A nanobody against 50S ribosomal protein L7

The surface this nanobody covers takes in one face of a helix, the extended loop that follows it, and the end of the target's last helix with its short tail. The target is 50S ribosomal protein L7 from an Acholeplasmataceae bacterium, possibly a single domain of that protein. All structures and outcomes here are computational estimates, and none has been measured.

Target sequence: MNRSKVLGYLGLARRANRLIAGSDAALWALSQGKARLVFIASDAARNTVNKFANKCHASNVPMINEYSSEELSKAIGKTLCKVLTVTDRGFSQAILGQLNGGIK

Starting nanobody: QVQLVESGGGSVQAGGSLRLSCAASGRTISTYIMAWFRQAPGKERENVAVIGWSGGSTYYAESVKGRFTISRDNAKNTVYLQMNSLKPEDTAVYYCAATNIYTSRWRDEELYVYWGQGTQVTVSS

In silico complex, binder last:
């Protein structure tokens, strides 16, 4: 199952200082051209998901909306995380490689 | 940034076949989830088929399973819908759509950020 590998990469990215957490940090990283991949918790409010989908689309940054806040938070050893931003191209490519074509 | 243009629509008698094409420009779609939707007169738009990026899997609405095949040619930046054994109830405007949002909710039209203008398919008795 690719789920545990994706979440494992998030933990590695956080320890390598290649991941930032929070909505404001994500907006900053997108505005600076530093965002490479954005995670929005699947249980985030619909308006929040739509806002980030639009921002990521405008910045040509892929967005993953499949993992719950609990899953994302546990993966990086924190609580209440709903938005994570990967800032490294290598980690971003590794994660996207685990997504099995984007469906299922 | 991505422009989608459908072609291949038209009129056909029941039992016939059509092949729809969706040519993308502006950006390669090789890492996008691509889908076909349709809207019949007086009905809500519905998902028909979805295809993941290179090496991905496909999904078909139950009403078209076994008759329709979605495919993609990333070298030509194009997605196809082969429609066989067409029925009058397949009459609709068919839309191509694309998204860079990776989620299990890929049937939800709200997740698709790029849309074509649609192509009419009419199936007569």
């Amino acid at each position: 199952m690719n789920r545990s590998k994706v979440l494992g990469y998030l933990g590695l990215a956080r320890r390598a200082n290649r991941l930032i957490a929070g909505s404001d940090a994500a907006l900053w990283a997108l505005s600076q051209g530093k965002a490479r991949l954005v995670f929005i918790a699947s249980d985030a409010a619909r308006n929040t998901v739509n806002k980030f989908a639009n921002k990521c689309h405008a910045s040509n940054v892929p967005m993953i909306n499949e993992y719950s806040s609990e899953e994302l938070s546990k993966a990086i050893g924190k609580t209440l995380c709903k938005v994570l931003t990967v800032t490294d191209r290598g980690f971003s490519q590794a994660i996207l490689g685990q997504l099995n074509g984007g469906i299922k | 940034q991505v422009q989608l243009v459908e072609s291949g629509g038209g009129s056909v008698q029941a039992g016939g076949s059509l092949r729809l094409s969706c040519a993308a420009s502006g950006r390669t779609i090789s890492t996008y989830i691509m889908a076909w939707f349709r809207q019949a007169p007086g009905k809500e738009r519905e998902n028909v088929a979805v295809i993941g990026w290179s090496g991905g899997s496909t999904y078909y609405a139950e009403s078209v399973k076994g008759r329709f095949t979605i495919s993609r040619d990333n070298a030509k930046n194009t997605v196809y819908l082969q429609m066989n054994s067409l029925k009058p109830e397949d009459t609709a405007v068919y839309y191509c759509a694309a998204t860079n949002i990776y989620t299990s909710r890929w049937r939800d039209e709200e997740l698709y950020v790029y849309w074509g203008q649609g192509t009419q398919v009419t199936v007569s008795s």

Numbering is sequential along each chain and follows no antibody scheme. Each design makes one or two swaps in the incumbent, the best binder so far, and is ranked against it for predicted binding.

1. E110→A, in CDR3, ranks about level with the starting design, which remains the incumbent. The glutamate forms a salt bridge with the target's R46, whereas alanine keeps no steady contact. The bridge seems to contribute little, as is common when water competes for both charges.

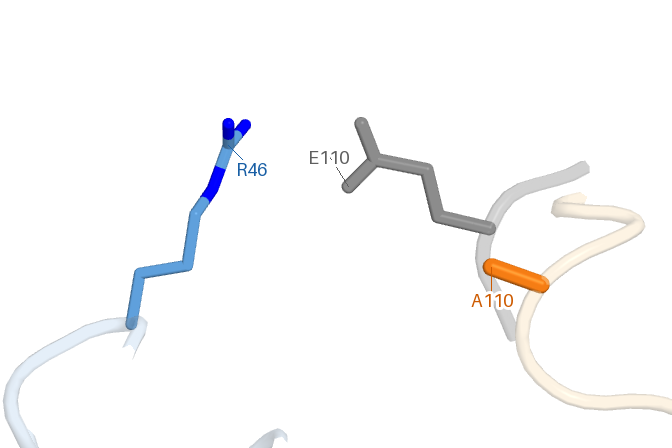
E110→A beside target R46, with the old side chain gray, the new one orange and target residues blue. Each close-up shows one of several predicted models, with close polar atoms joined by dashes; only those that persist from model to model count as bonds in the text.

2. G56→N in CDR2 with Y114→R in CDR3 leaves the ranking essentially unchanged, and neither is kept. Position 56 has no lasting contact with the target as glycine or asparagine. At 114, arginine rests against the target's H57 and hydrogen-bonds to it just as tyrosine does, so a long polar side chain can apparently stand in for the ring.

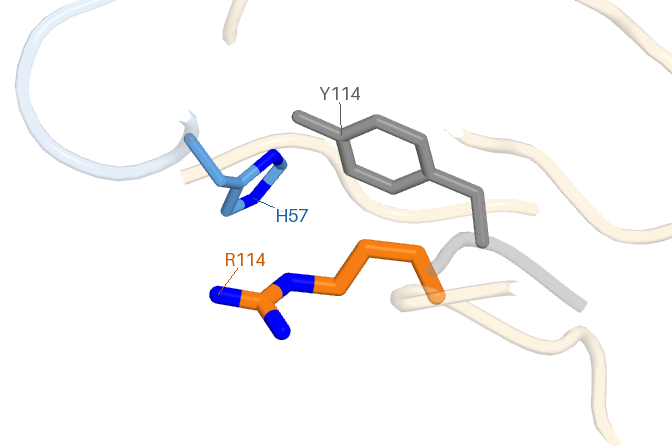
Y114→R beside target H57.

3. S104→R with L111→I, both in CDR3, ranks lower. S104 hydrogen-bonds to the target's E66 through both backbone and side chain, while L111 only grazes target R46. Arginine might seem a natural partner for glutamate, but the variant cannot be placed reliably on the target, so there is no evidence of a salt bridge, and either swap could be responsible.

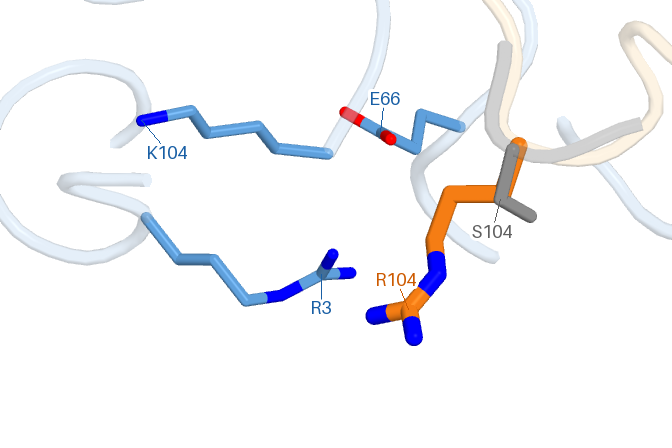
S104→R with target R3, E66 and K104.

4. W53→H in CDR2 with Y102→G in CDR3 ranks far lower. W53 lies against the target's L99, G101 and G102. Y102 touches target I64, L96 and L99, and its backbone pairs with M63 and N65. The variant's position on the target is uncertain. Shrinking both aromatics probably removes much of the hydrophobic contact, though their shares cannot be separated.

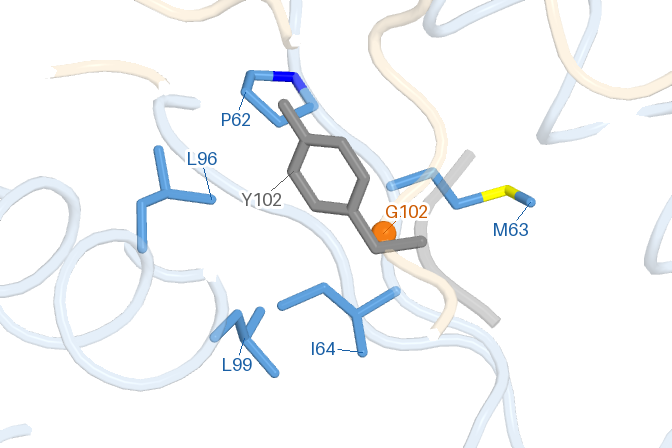
Y102→G with target P62, M63, I64, L96 and L99.

5. With S104→N alone, the design ranks lower and has no trustworthy binding arrangement. Asparagine can form hydrogen bonds, but it is bigger than serine and holds its polar atoms farther out. Taken with the arginine design, this suggests that the approach to the target's E66 suits a short hydroxyl side chain.

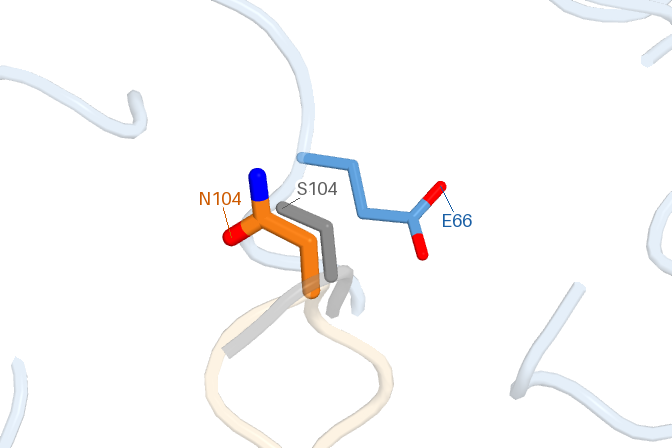
S104→N beside target E66.

6. W53→E ranks far below the incumbent. The model gives no dependable placement, so the new contacts are unknown. Tryptophan offers a broad, largely nonpolar face to the target's L99 and nearby glycines. Glutamate would replace that face with a charge that is costly to bury, a likely reason for the drop.

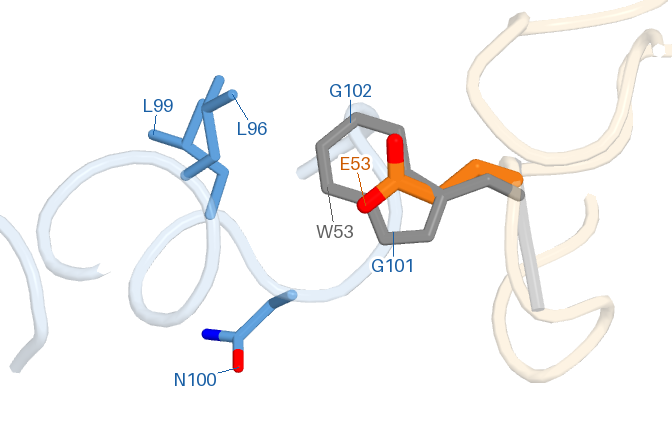
W53→E laid onto the earlier design's pose, with target L96, L99, N100, G101 and G102.

7. The CDR2 pair W53→Q and G56→H ranks lower, again without a reliable complex. Since G56 makes no steady contact, suspicion falls on the loss of the tryptophan ring against the target's L99, although histidine could also disturb the loop. Even an uncharged polar side chain seems a poor substitute at 53.

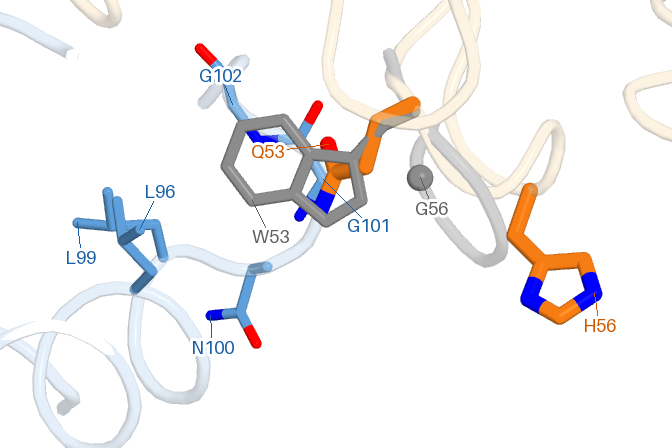
W53→Q and G56→H laid onto the earlier design's pose, with target L96, L99, N100, G101 and G102.

8. N100→L, in the binder's CDR3, ranks far higher and becomes the incumbent. The asparagine merely brushes the target where the helix turns into the loop. Leucine settles against target H57, N60 and P62, and its backbone hydrogen-bonds to H57 and to the backbone of M63. The binder's R27 and I101 also gain contact with H57. A nonpolar side chain appears to fill this corner and seat the neighboring backbone.

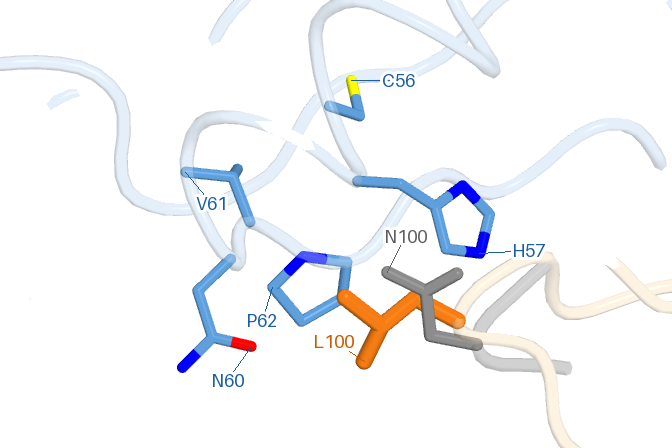
N100→L with target C56, H57, N60, V61 and P62.

9. T99→S with I101→Y, both in CDR3, ranks far lower. Position 99 only skims the target's H57 before and after, and tyrosine meets the same target residues as isoleucine: A53, H57 and M63. The binder's Y114 stops resting against H57. The larger ring may fit poorly against the helix, but these contacts do not explain so large a fall.

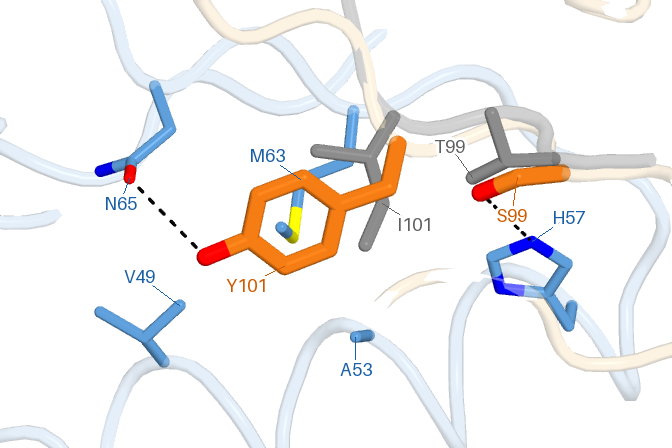
I101→Y and T99→S with target V49, A53, H57, M63 and N65.

10. Two more CDR3 swaps, T103→S and V113→A, rank higher together, and both are carried forward. Serine gives up threonine's hydrogen bonds to the target's N65 backbone and E66, while alanine keeps valine's contact with target H57. The binder's T99 and Y114 gain hydrogen bonds to H57. Smaller side chains may let the loop settle better around that histidine, though neither swap can take the credit alone.

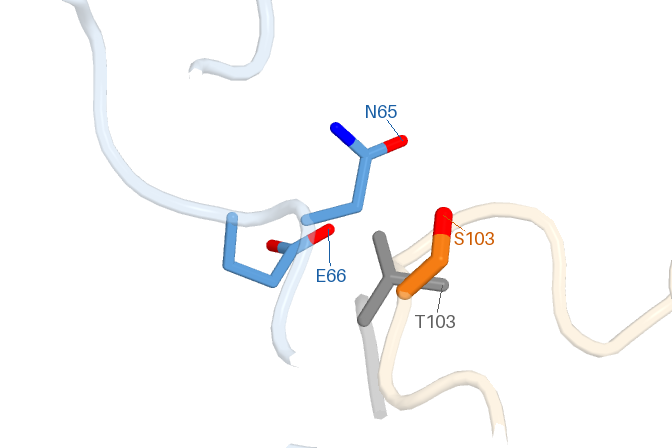
T103→S beside target N65 and E66.

11. G52→L with Y59→K, both in CDR2, ranks higher and takes over as the incumbent. Both old residues hardly reach the target's tail. Leucine now lies against target N100, G102 and I103, while lysine runs alongside I103 and hydrogen-bonds to its backbone. The binder's W53, S54 and S57 gain contacts with target N100, and its I33 and V50 let go of the tail. The pair seems to give CDR2 a better grip on this end of the target.

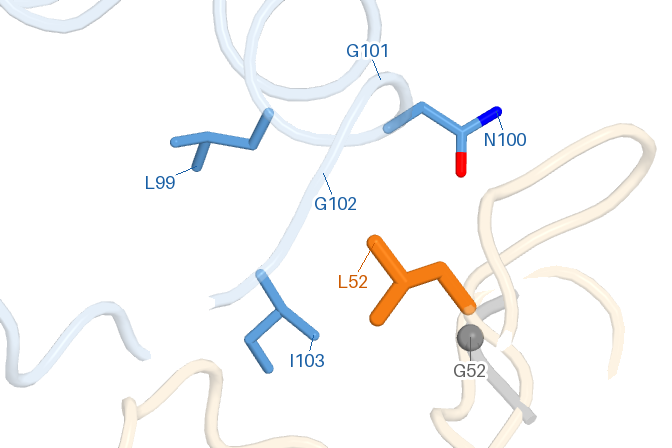
G52→L with target L99, N100, G101, G102 and I103.

12. Y32→S, in CDR1, ranks lower. Tyrosine hydrogen-bonds to the target's N60, whereas serine makes no steady contact, presumably because its hydroxyl falls short. The binder also loses hydrogen bonds from L100 to target H57 and from S57 to the target's N100 and G101, hinting that Y32 helps position the other loops.

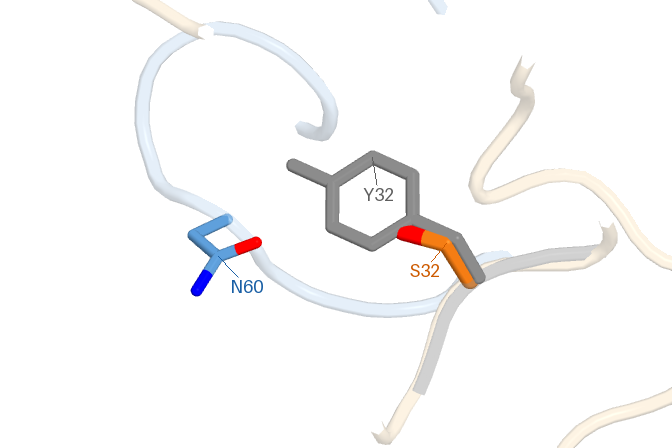
Y32→S beside target N60.

13. R27→V in CDR1 with Y102→N in CDR3 ranks far lower. Valine loses arginine's hydrogen bonds to the backbone of target H57 and A58, and its contact with N60. Asparagine preserves the backbone pairing with target M63 and N65 but loses the ring's contacts with I64, E66, L99 and I103 and its bond to G102. The binder shifts, and CDR2 loses some of its hold. Backbone pairing alone seems insufficient, though either swap may drive the fall.

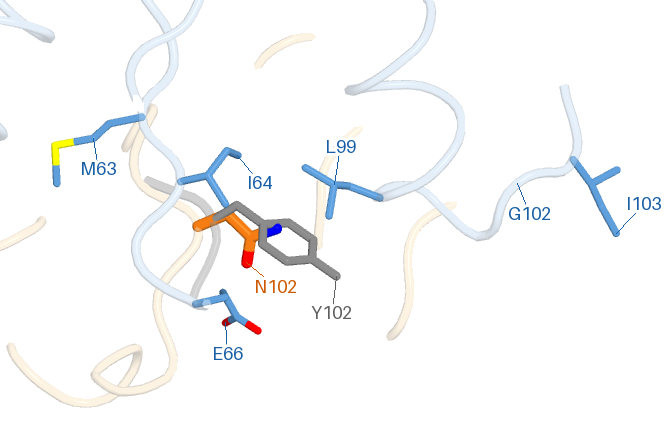
Y102→N with target M63, I64, E66, L99, G102 and I103.

14. W106→Y, in CDR3, ranks about the same, so the incumbent keeps its tryptophan. Tyrosine still covers the target's I103, but the hydrogen bond to the backbone of target K104 disappears, as does the binder's S104 contact with that lysine. Either ring seems adequate, and these contacts with the very last residue look dispensable.

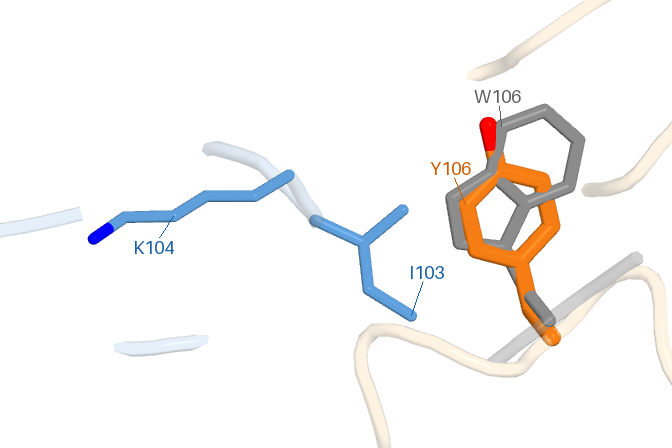
W106→Y beside target I103 and K104.

15. W53→T ranks below the incumbent. In the rearranged CDR2, tryptophan covers the target's L96, L99 and N100. Threonine retains the backbone hydrogen bond to N100 and adds one from its side chain, but loses the leucines. Although the binder's Y102 picks up L96, its K59 no longer lies against target I103. As with the earlier swaps at 53, polarity apparently cannot replace the ring's nonpolar surface.

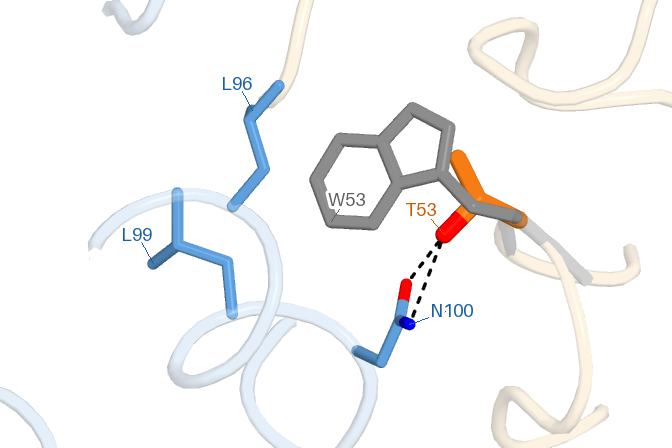
W53→T with target L96, L99 and N100.

16. Combining L52→N in CDR2 with I101→A in CDR3 lowers the rank. Asparagine hydrogen-bonds to the backbone of target N100 but gives up leucine's snug contact with N100, G102 and I103. Alanine reaches only target M63, leaving A53 and H57, and the binder's R27 loses its bonds to the helix end. Lost nonpolar contact at either site could outweigh the new contacts that the binder's S103 and R105 make.

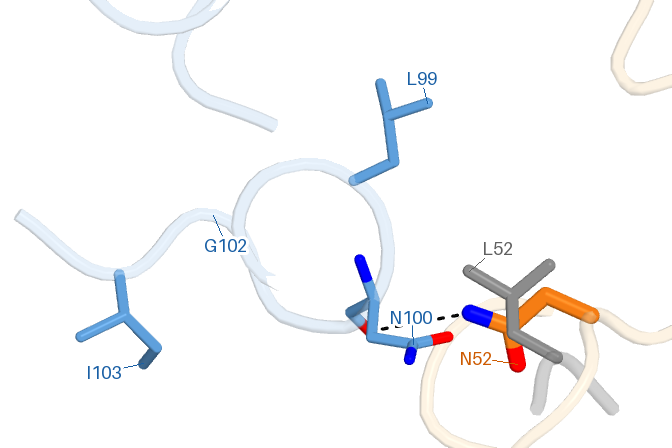
L52→N with target L99, N100, G102 and I103.

17. T99→S, this time alone, ranks lower. In this incumbent, threonine hydrogen-bonds to the target's H57. Serine barely reaches it, and the binder's S57 loses bonds to target N100 and G101. Both side chains carry a hydroxyl, so threonine's methyl group may be what holds it in a useful orientation.

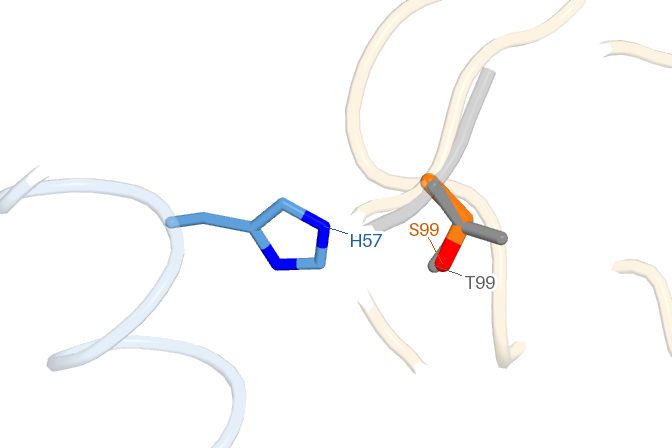
T99→S beside target H57.

18. The design with Y32→D ranks lower. Like serine, aspartate fails to keep the hydrogen bond to the target's N60. The binder's R27 bonds to N60 instead, abandoning the backbone of H57 and A58, and its L100 slips off target P62. Both results at 32 suggest that tyrosine's reach and bulk matter.

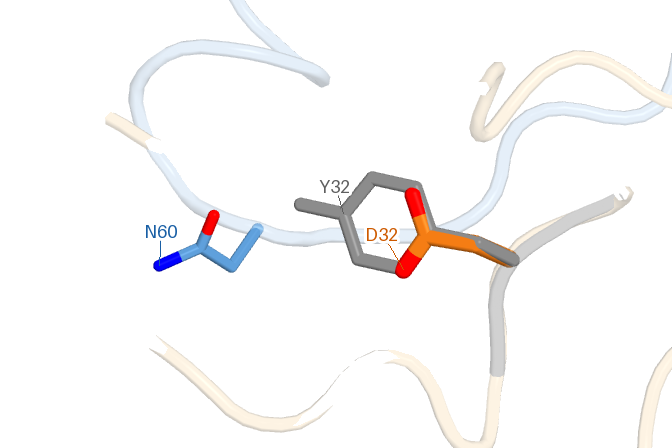
Y32→D beside target N60.

19. S57→R in CDR2 with L100→Y in CDR3 ranks far lower. Arginine keeps the backbone pairing with target N100 but loses serine's side-chain bonds to the backbone of N100, G101 and G102. Tyrosine lies toward target A53 and C56, away from N60, V61 and P62, and the binder's R27 and Y32 lose contacts with N60. Both sites may be too tight for larger residues, but the swaps are not tested separately.

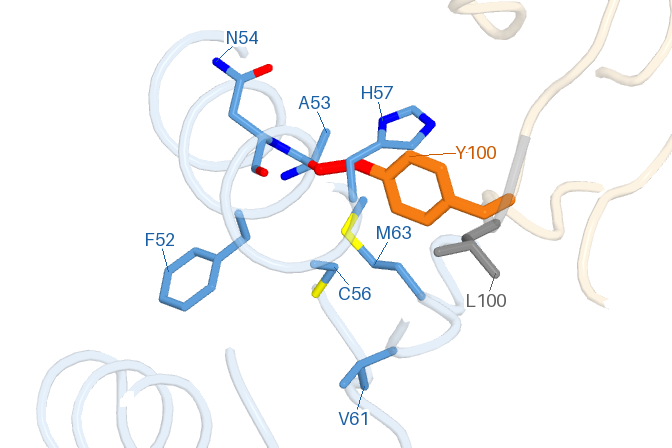
L100→Y with target F52, A53, N54, C56, H57, V61 and M63.

The best design overall is design 11, carrying G52→L, Y59→K, N100→L, T103→S and V113→A. It ranks far higher than the start, and its interface is predicted with confidence.

Final nanobody: QVQLVESGGGSVQAGGSLRLSCAASGRTISTYIMAWFRQAPGKERENVAVILWSGGSTKYAESVKGRFTISRDNAKNTVYLQMNSLKPEDTAVYYCAATLIYSSRWRDEELYAYWGQGTQVTVSS

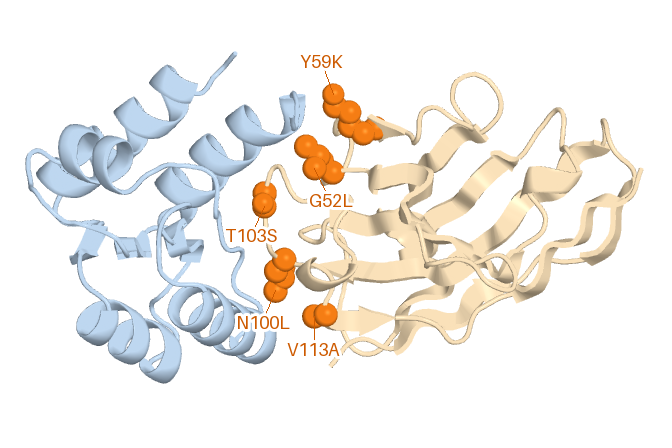
The whole final complex, with the target pale blue, the binder pale orange and side chains that differ from the start as orange spheres.

The predictions favor a binder that holds two patches and pairs its CDR3 backbone with the target's M63 and N65 between them. At the patch running from target H57 to P62, the clearest preference is for leucine at binder position 100. Threonine at 99 supplies a hydrogen bond to H57, and tyrosine at 32 reaches N60. The binder's R27 and I101 support this patch, though they are changed only in pairs.

At the other patch, formed by the target's L96, L99 and tail, the predictions favor tryptophan at binder position 53 and a small serine at 104 beside target E66. Paired swaps also point to tyrosine at 102, leucine at 52, lysine at 59 and serine at 57, and to small residues at 103 and 113 along CDR3. There appears to be more freedom at binder positions 106, 110 and 114.

The changes the predictions discourage are polar or charged replacements for the binder's W53, short side chains at 32, serine at 99 and larger residues at 104. With less certainty, they also argue against tyrosine at 100 or 101 and against trading nonpolar contact for an extra hydrogen bond.